A leucine on one of the target's helices was the landmark of this site, lying beside a run of strands that offered more hydrophobic side chains, with an acidic loop at the rim. The target was molybdopterin-guanine dinucleotide biosynthesis protein B from Marinilabiliaceae, or possibly one domain of it.

Target sequence: MNYYPNILLIAGNGRNVGKTTLACRVIAQLAKTTEVYAVKISSHFHVLDKEADILMETSDCCIVNETLDSSKDSSRMLKAGATTVFYVQCKNEHLPVMFEQLRQLLPMDKPLIIESGGLYNILEPSIFYYIRGKDTSKEKLVREGRSRINVTPDEAAGLDIEKIAFINGGITKTKQS

Starting design, a helical minibinder of 65 residues: SDEEARERLEAAKAFFRLFLEHSRDGGDEELERFRRELAGAKDIEEVQEIYRRFLEFRRERRRAR

The structures and the shifts in binding all came from a prediction model, and none was measured.

At the outset, Phe15 and Phe19 on binder helix 1 lay against the target's Met56, Ile63 and that leucine, Leu105. From helix 3, Gln48 met target Leu105 and Leu106, while Tyr51 and Leu55 rested on target Phe86. Farther along, Arg58 and Arg62 reached the target loop around Asp53. Each step altered the best design so far, the baseline.

## Step 1: A12F and R62L

With A12F and R62L, the complex was predicted to be far looser, and the baseline stayed. Binder Ala12 had only grazed target Gln104 and Leu105, while Arg62 had hydrogen-bonded to the backbone of target Glu51 and leaned on Asp53. A leucine side chain cannot make that bond, and the new phenylalanine may have been crowded, but the variant had no reliable pose to inspect.

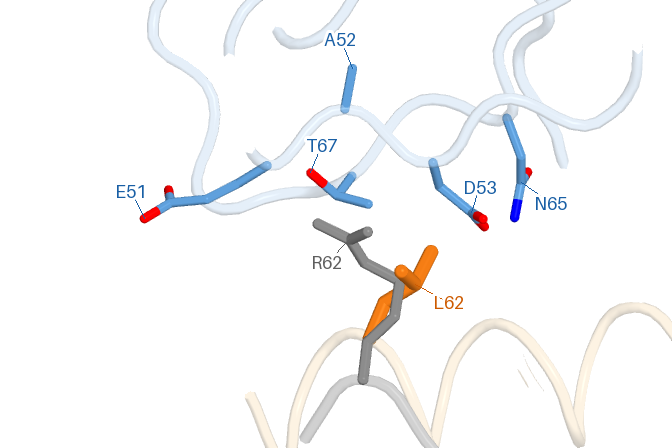
R62L laid onto the earlier pose, with the old side chain gray, the new one orange, and target residues including Glu51 and Asp53 blue. These views use one predicted model apiece and draw its polar contacts as dashes; only those that persist from model to model count as bonds in the text.

## Step 2: R8H and R62D

Predicted affinity with R8H and R62D was badly compromised, and both were dropped. Binder Arg8 had hydrogen-bonded to target Gln104, though near the like charge of Arg103. Aspartate at binder position 62 would face the target's acidic Glu51 and Asp53, so repulsion was a reasonable guess, although the binder could not be placed with confidence.

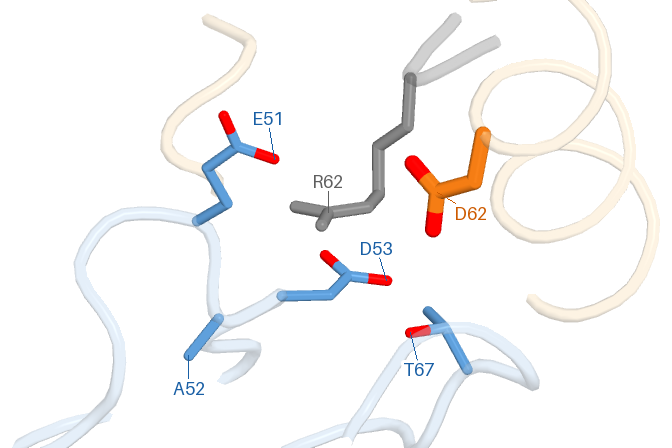
R62D beside target Glu51, Ala52, Asp53 and Thr67.

## Step 3: F15Y, I44V and Y51H

For F15Y, I44V and Y51H, the computed verdict was a heavy loss, leaving the baseline in place. Binder Phe15 had nestled among target Met56, Ile63, Gln101, Leu102 and Leu105, where an added hydroxyl might be costly to bury. Binder Ile44 had merely brushed target Gln104, and Tyr51 had covered Phe86 and Leu105. No trustworthy pose emerged to help separate the three changes.

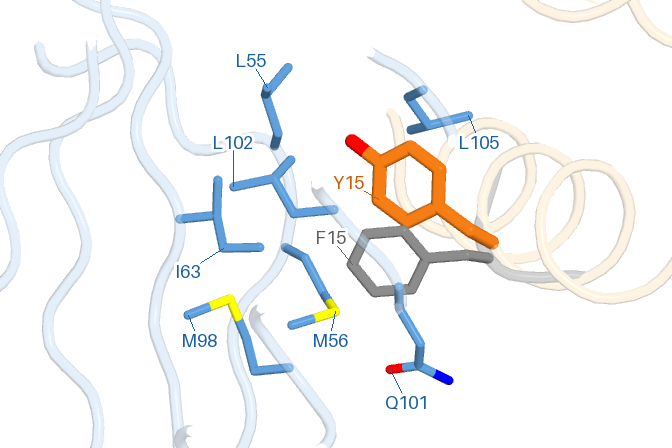
F15Y laid onto the earlier pose, among target residues including Met56, Ile63, Leu102 and Leu105.

## Step 4: A12S and Q48Y

After A12S and Q48Y, the modelled interface was plausibly less stable, and neither was kept. Binder Ala12 was peripheral, but Gln48 had hydrogen-bonded to the backbone of target Gln104 and Leu106. An amide suits the exposed backbone at a helix end, and tyrosine probably could not replace it, though the variant's placement was uncertain.

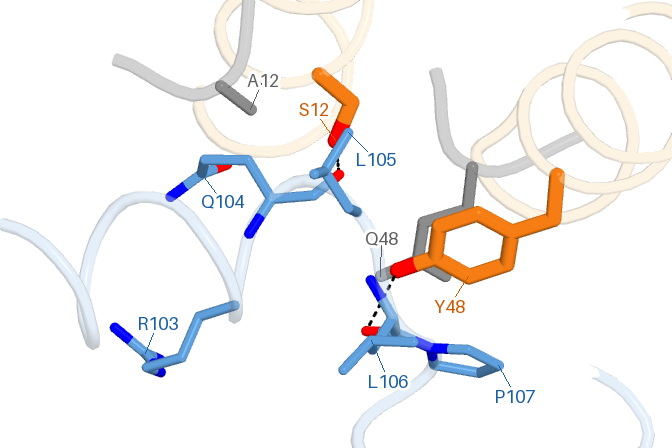
Q48Y and A12S with the target stretch from Arg103 to Pro107.

## Step 5: Y51H and F57A

The binder bearing Y51H and F57A was predicted to form a far tighter complex and became the baseline. His51 kept the tyrosine's contacts with target Phe86 and Leu105 and added a hydrogen bond to the Leu105 backbone. Binder position 57 made no lasting contact before or after, so histidine offered the more visible explanation, without being isolated as the cause. Its presence here suggested that the trouble in step 3 lay with its companions.

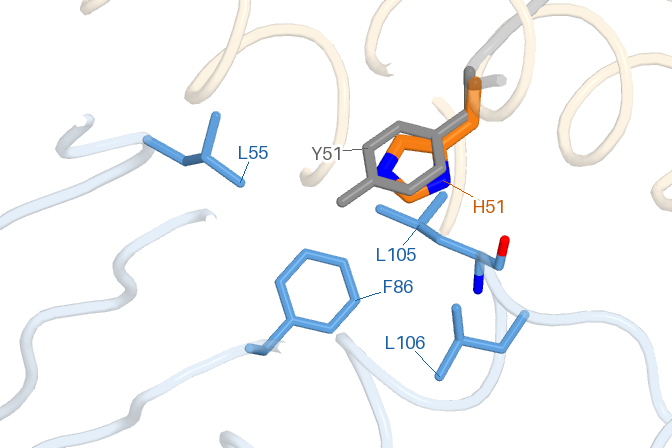
Y51H with target Leu55, Phe86, Leu105 and Leu106.

## Step 6: H51F

Predicted affinity improved with H51F alone, and it was carried forward. Binder Phe51 gave up the hydrogen bond but reached target Leu106 as well as Phe86 and Leu105, while binder Leu18 slipped off target Met56. In such greasy surroundings, nonpolar packing was apparently worth more than the polar bond.

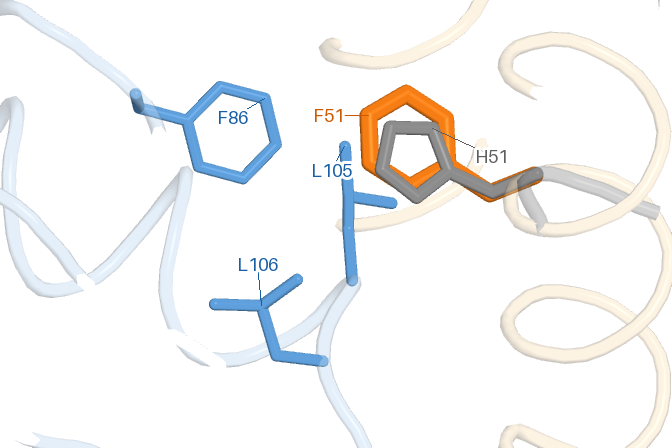
H51F against target Phe86, Leu105 and Leu106.

## Step 7: R8P and F19K

The pair R8P and F19K came out as a large predicted loss and was discarded. Binder Arg8 hardly met the target by now, but proline could have disrupted helix 1. Lysine at 19 put a charge where phenylalanine had covered target Leu55, Met56, Ile63 and Leu105. Either might explain why no dependable pose was found.

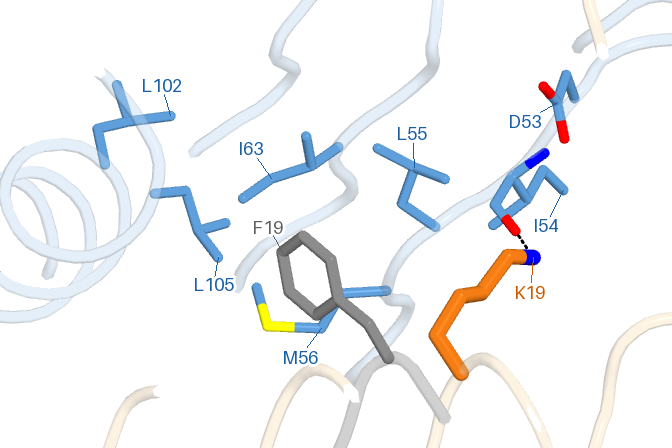
F19K with target residues including Leu55, Met56, Ile63 and Leu105.

## Step 8: F16L, G26L and R58K

Following F16L, G26L and R58K, the modelled interface was plausibly more stable, and all three entered the baseline. Binder Leu16 still touched target Leu105, and Lys58 preserved both the salt bridge to target Asp53 and the contact with target Leu55. Position 26, in a binder loop, still had no regular partner. Binder His22 picked up target Leu55, but otherwise the contacts did little to explain the gain.

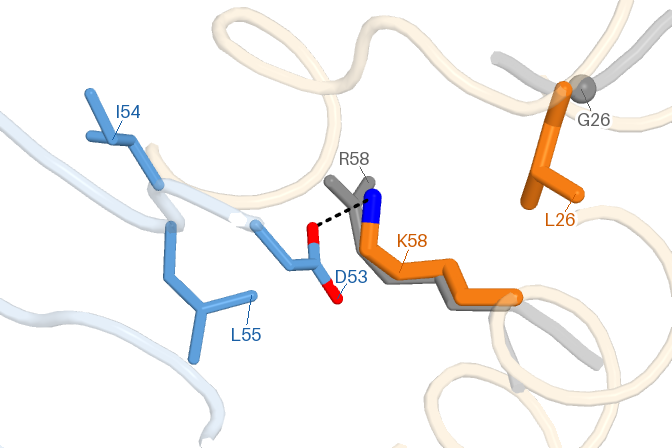
R58K and G26L with target Asp53, Ile54 and Leu55.

## Step 9: L16A and L55E

With L16A and L55E, the complex was expected to be far looser, so the baseline held. Binder Leu16 had touched target Leu105, and binder Leu55 had sat against the target's Leu55, Asn65 and Phe86. Burying a carboxylate on that largely nonpolar strand surface seemed the likelier problem, though there was no firm pose to confirm it.

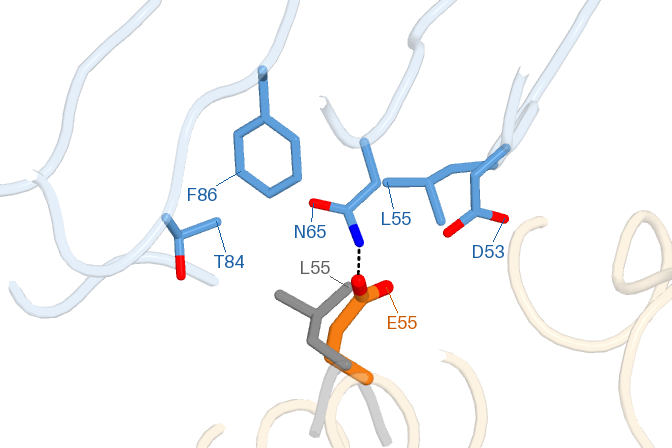
Binder change L55E with target residues including Leu55, Asn65 and Phe86.

## Step 10: F15L and F19L

Computed affinity was compromised by F15L and F19L, and both rings were retained. Binder Leu15 held on to the target helix but lost Met56 and Ile63 on the strands. Binder Leu19 kept target Leu55 and Met56 but lost Ile63, Leu102 and Leu105. Binder Leu16, His22 and Phe51 also shed contacts. Each phenylalanine had bridged helix and strands, a span the leucines seemed too small to cover.

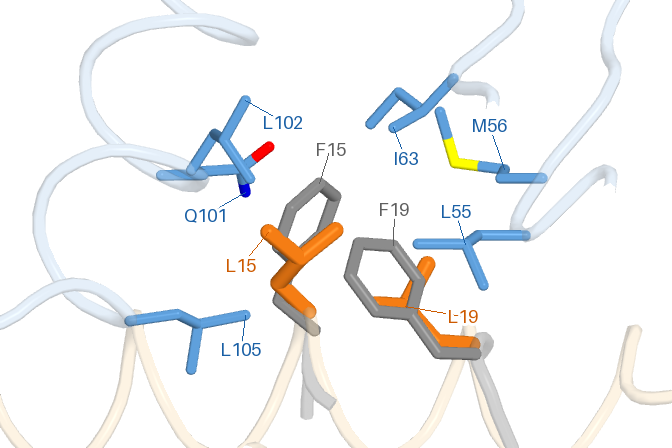
F15L and F19L with target Leu55, Met56, Ile63, Gln101, Leu102 and Leu105.

## Step 11: F51L and F54L

The predicted verdict on F51L and F54L was neutral, and the baseline stood. Binder Leu51 kept target Leu105 but lost Phe86 and Leu106, and position 54 lost its faint touch on target Leu55. Elsewhere in the binder, Leu16 and Arg62 lost contacts, while His22 and Lys58 gained some along target Asp53 to Leu55, perhaps in compensation.

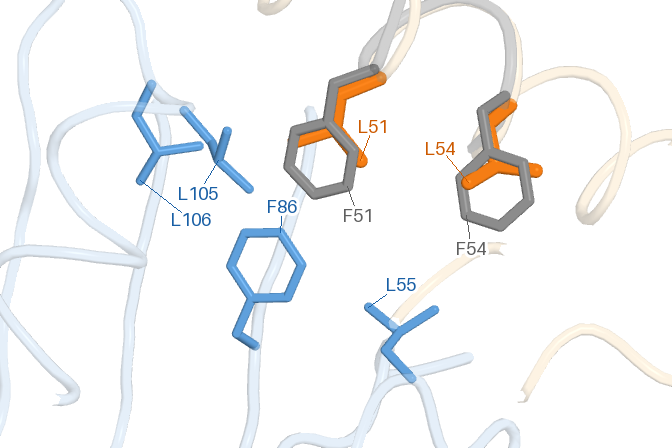
F51L and F54L with target Leu55, Phe86, Leu105 and Leu106.

## Step 12: F19L

After F19L alone, the modelled interface was plausibly as stable as before, and the change was not adopted. Binder Leu19 again reached only target Leu55 and Met56, and binder Phe15 and His22 lost some packing too. That this was tolerated pointed to F15L, alone or in combination, as the source of the loss in step 10.

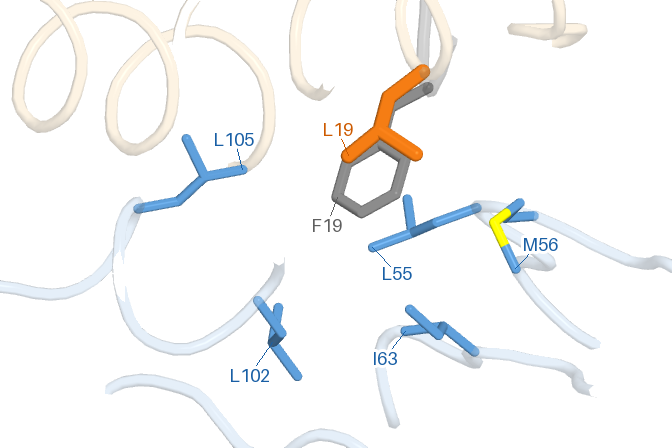
F19L with target Leu55, Met56, Ile63, Leu102 and Leu105.

## Step 13: L16A and F54M

The binder carrying L16A and F54M was predicted to form a looser complex and was set aside. Ala16 still touched target Leu105, Met54 made no consistent contact, and binder Arg62 came off target Asp53. These small differences did not really account for the result, and altered packing within the binder was only a possibility.

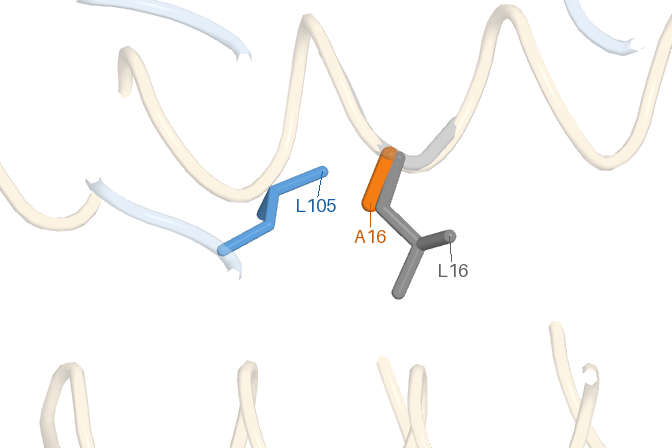
L16A beside target Leu105.

## Step 14: R24V and L55A

Expected affinity with R24V and L55A fell sharply, and neither went forward. Binder Val24 lost the arginine's hydrogen bond to the backbone of target Ala52. Binder Ala55 only skimmed target Asn65, leaving the target's Leu55 and Phe86 behind, and binder Phe15 and Leu16 lost contacts too. New contacts from binder His22, Lys58 and Arg62 to the target loop apparently could not offset the missing packing and bond.

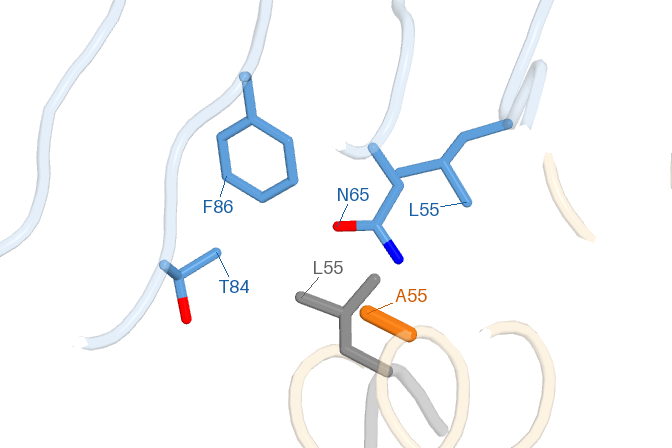
Binder change L55A with target Leu55, Asn65, Thr84 and Phe86.

## Step 15: F15V, K58R and R62L

Together, F15V, K58R and R62L were computed as a large loss and were dropped. Binder Val15 touched only the target helix, at Gln101, Gln104 and Leu105. Binder Ala11 and Ala12 settled onto target Gln104, while Leu16, His22 and Gln48 lost packing. Arg58 kept the salt bridge and added a bond to the backbone of target Ile54, whereas Leu62 lost the bond to target Glu51. The changes at 15 and 62 were the likelier culprits, both positions having figured in earlier losses.

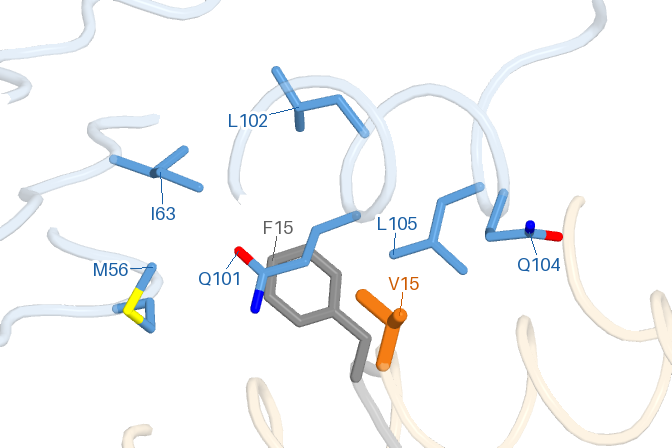
F15V with target Met56, Ile63, Gln101, Leu102, Gln104 and Leu105.

## Step 16: R8K and R63A

With R8K and R63A, the modelled interface looked about as stable as before, and the baseline was kept. Binder Lys8 grazed target Gln104 just as arginine had, and position 63 had no steady partner in either form, so there was probably little to disturb.

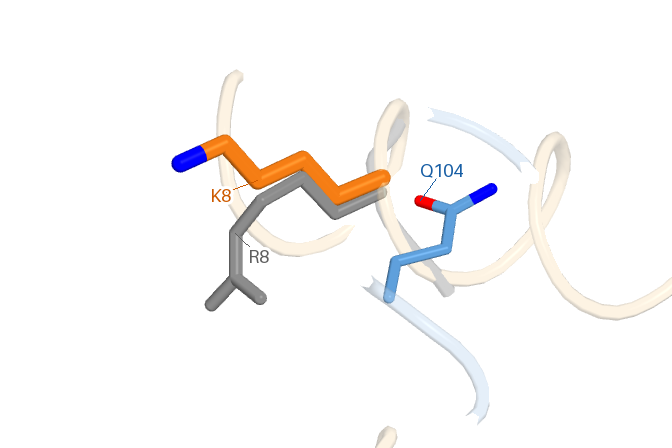
R8K near target Gln104.

## Step 17: A12S and H22Q

The complex with A12S and H22Q was predicted to be much like that of the baseline, which stayed. Binder Ser12 remained at the fringe. Gln22 kept target Met56 and traded packing on target Leu55 for a hydrogen bond to the Glu57 backbone. Binder Ile44 gained target Gln104 and Phe51 gained target Leu55, in what seemed an even exchange overall.

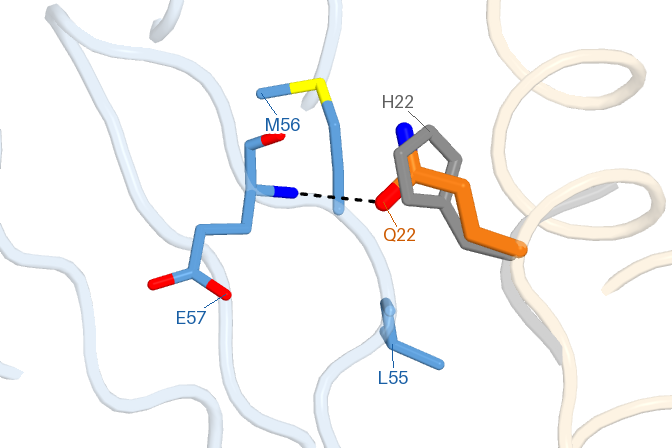
H22Q with target Leu55, Met56 and Glu57.

## What the target wanted

The best design was the one from step 8, differing from the start by F16L, G26L, Y51F, F57A and R58K. It was predicted to bind far better than the starting design, with a confidently modelled interface.

Final sequence: SDEEARERLEAAKAFLRLFLEHSRDLGDEELERFRRELAGAKDIEEVQEIFRRFLEAKRERRRAR

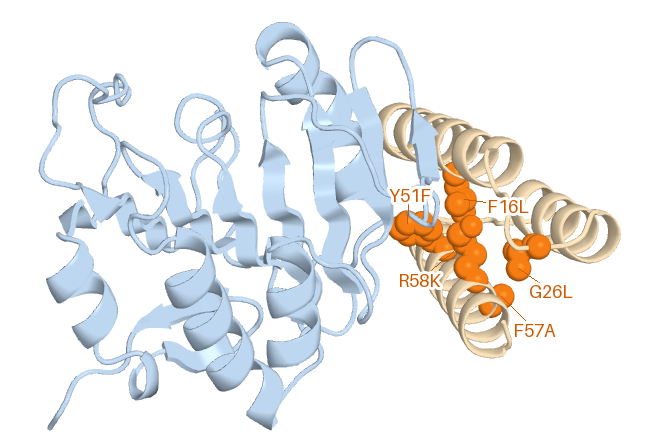
The whole final complex, with the target pale blue, the binder pale orange, and side chains that differ from the start as orange spheres.

The predictions favored a hydrophobic binder face spanning the target's Leu105 and its strand residues Leu55, Met56, Ile63 and Phe86. On the binder, that meant phenylalanine at 15 to bridge helix and strands, phenylalanine or leucine at 19, and leucine at 16 and 55. At 51, phenylalanine beat histidine in the only gain traced to a single change, and leucine was tolerated alongside F54L.

Around that core, they favored polar binder residues: Gln48 for the backbone at the end of the target helix, lysine or arginine at 58 for target Asp53, and arginines at 24 and 62 for the acidic loop's backbone. Binder positions 8, 12, 22 and 63 accepted modest changes.

What to avoid was inferred from combined changes and so was less certain. The predictions disfavored designs that put a charge at binder position 19 or 55, shrank 16 or 55 to alanine, replaced Phe15, Gln48 or Arg62, or introduced proline into helix 1.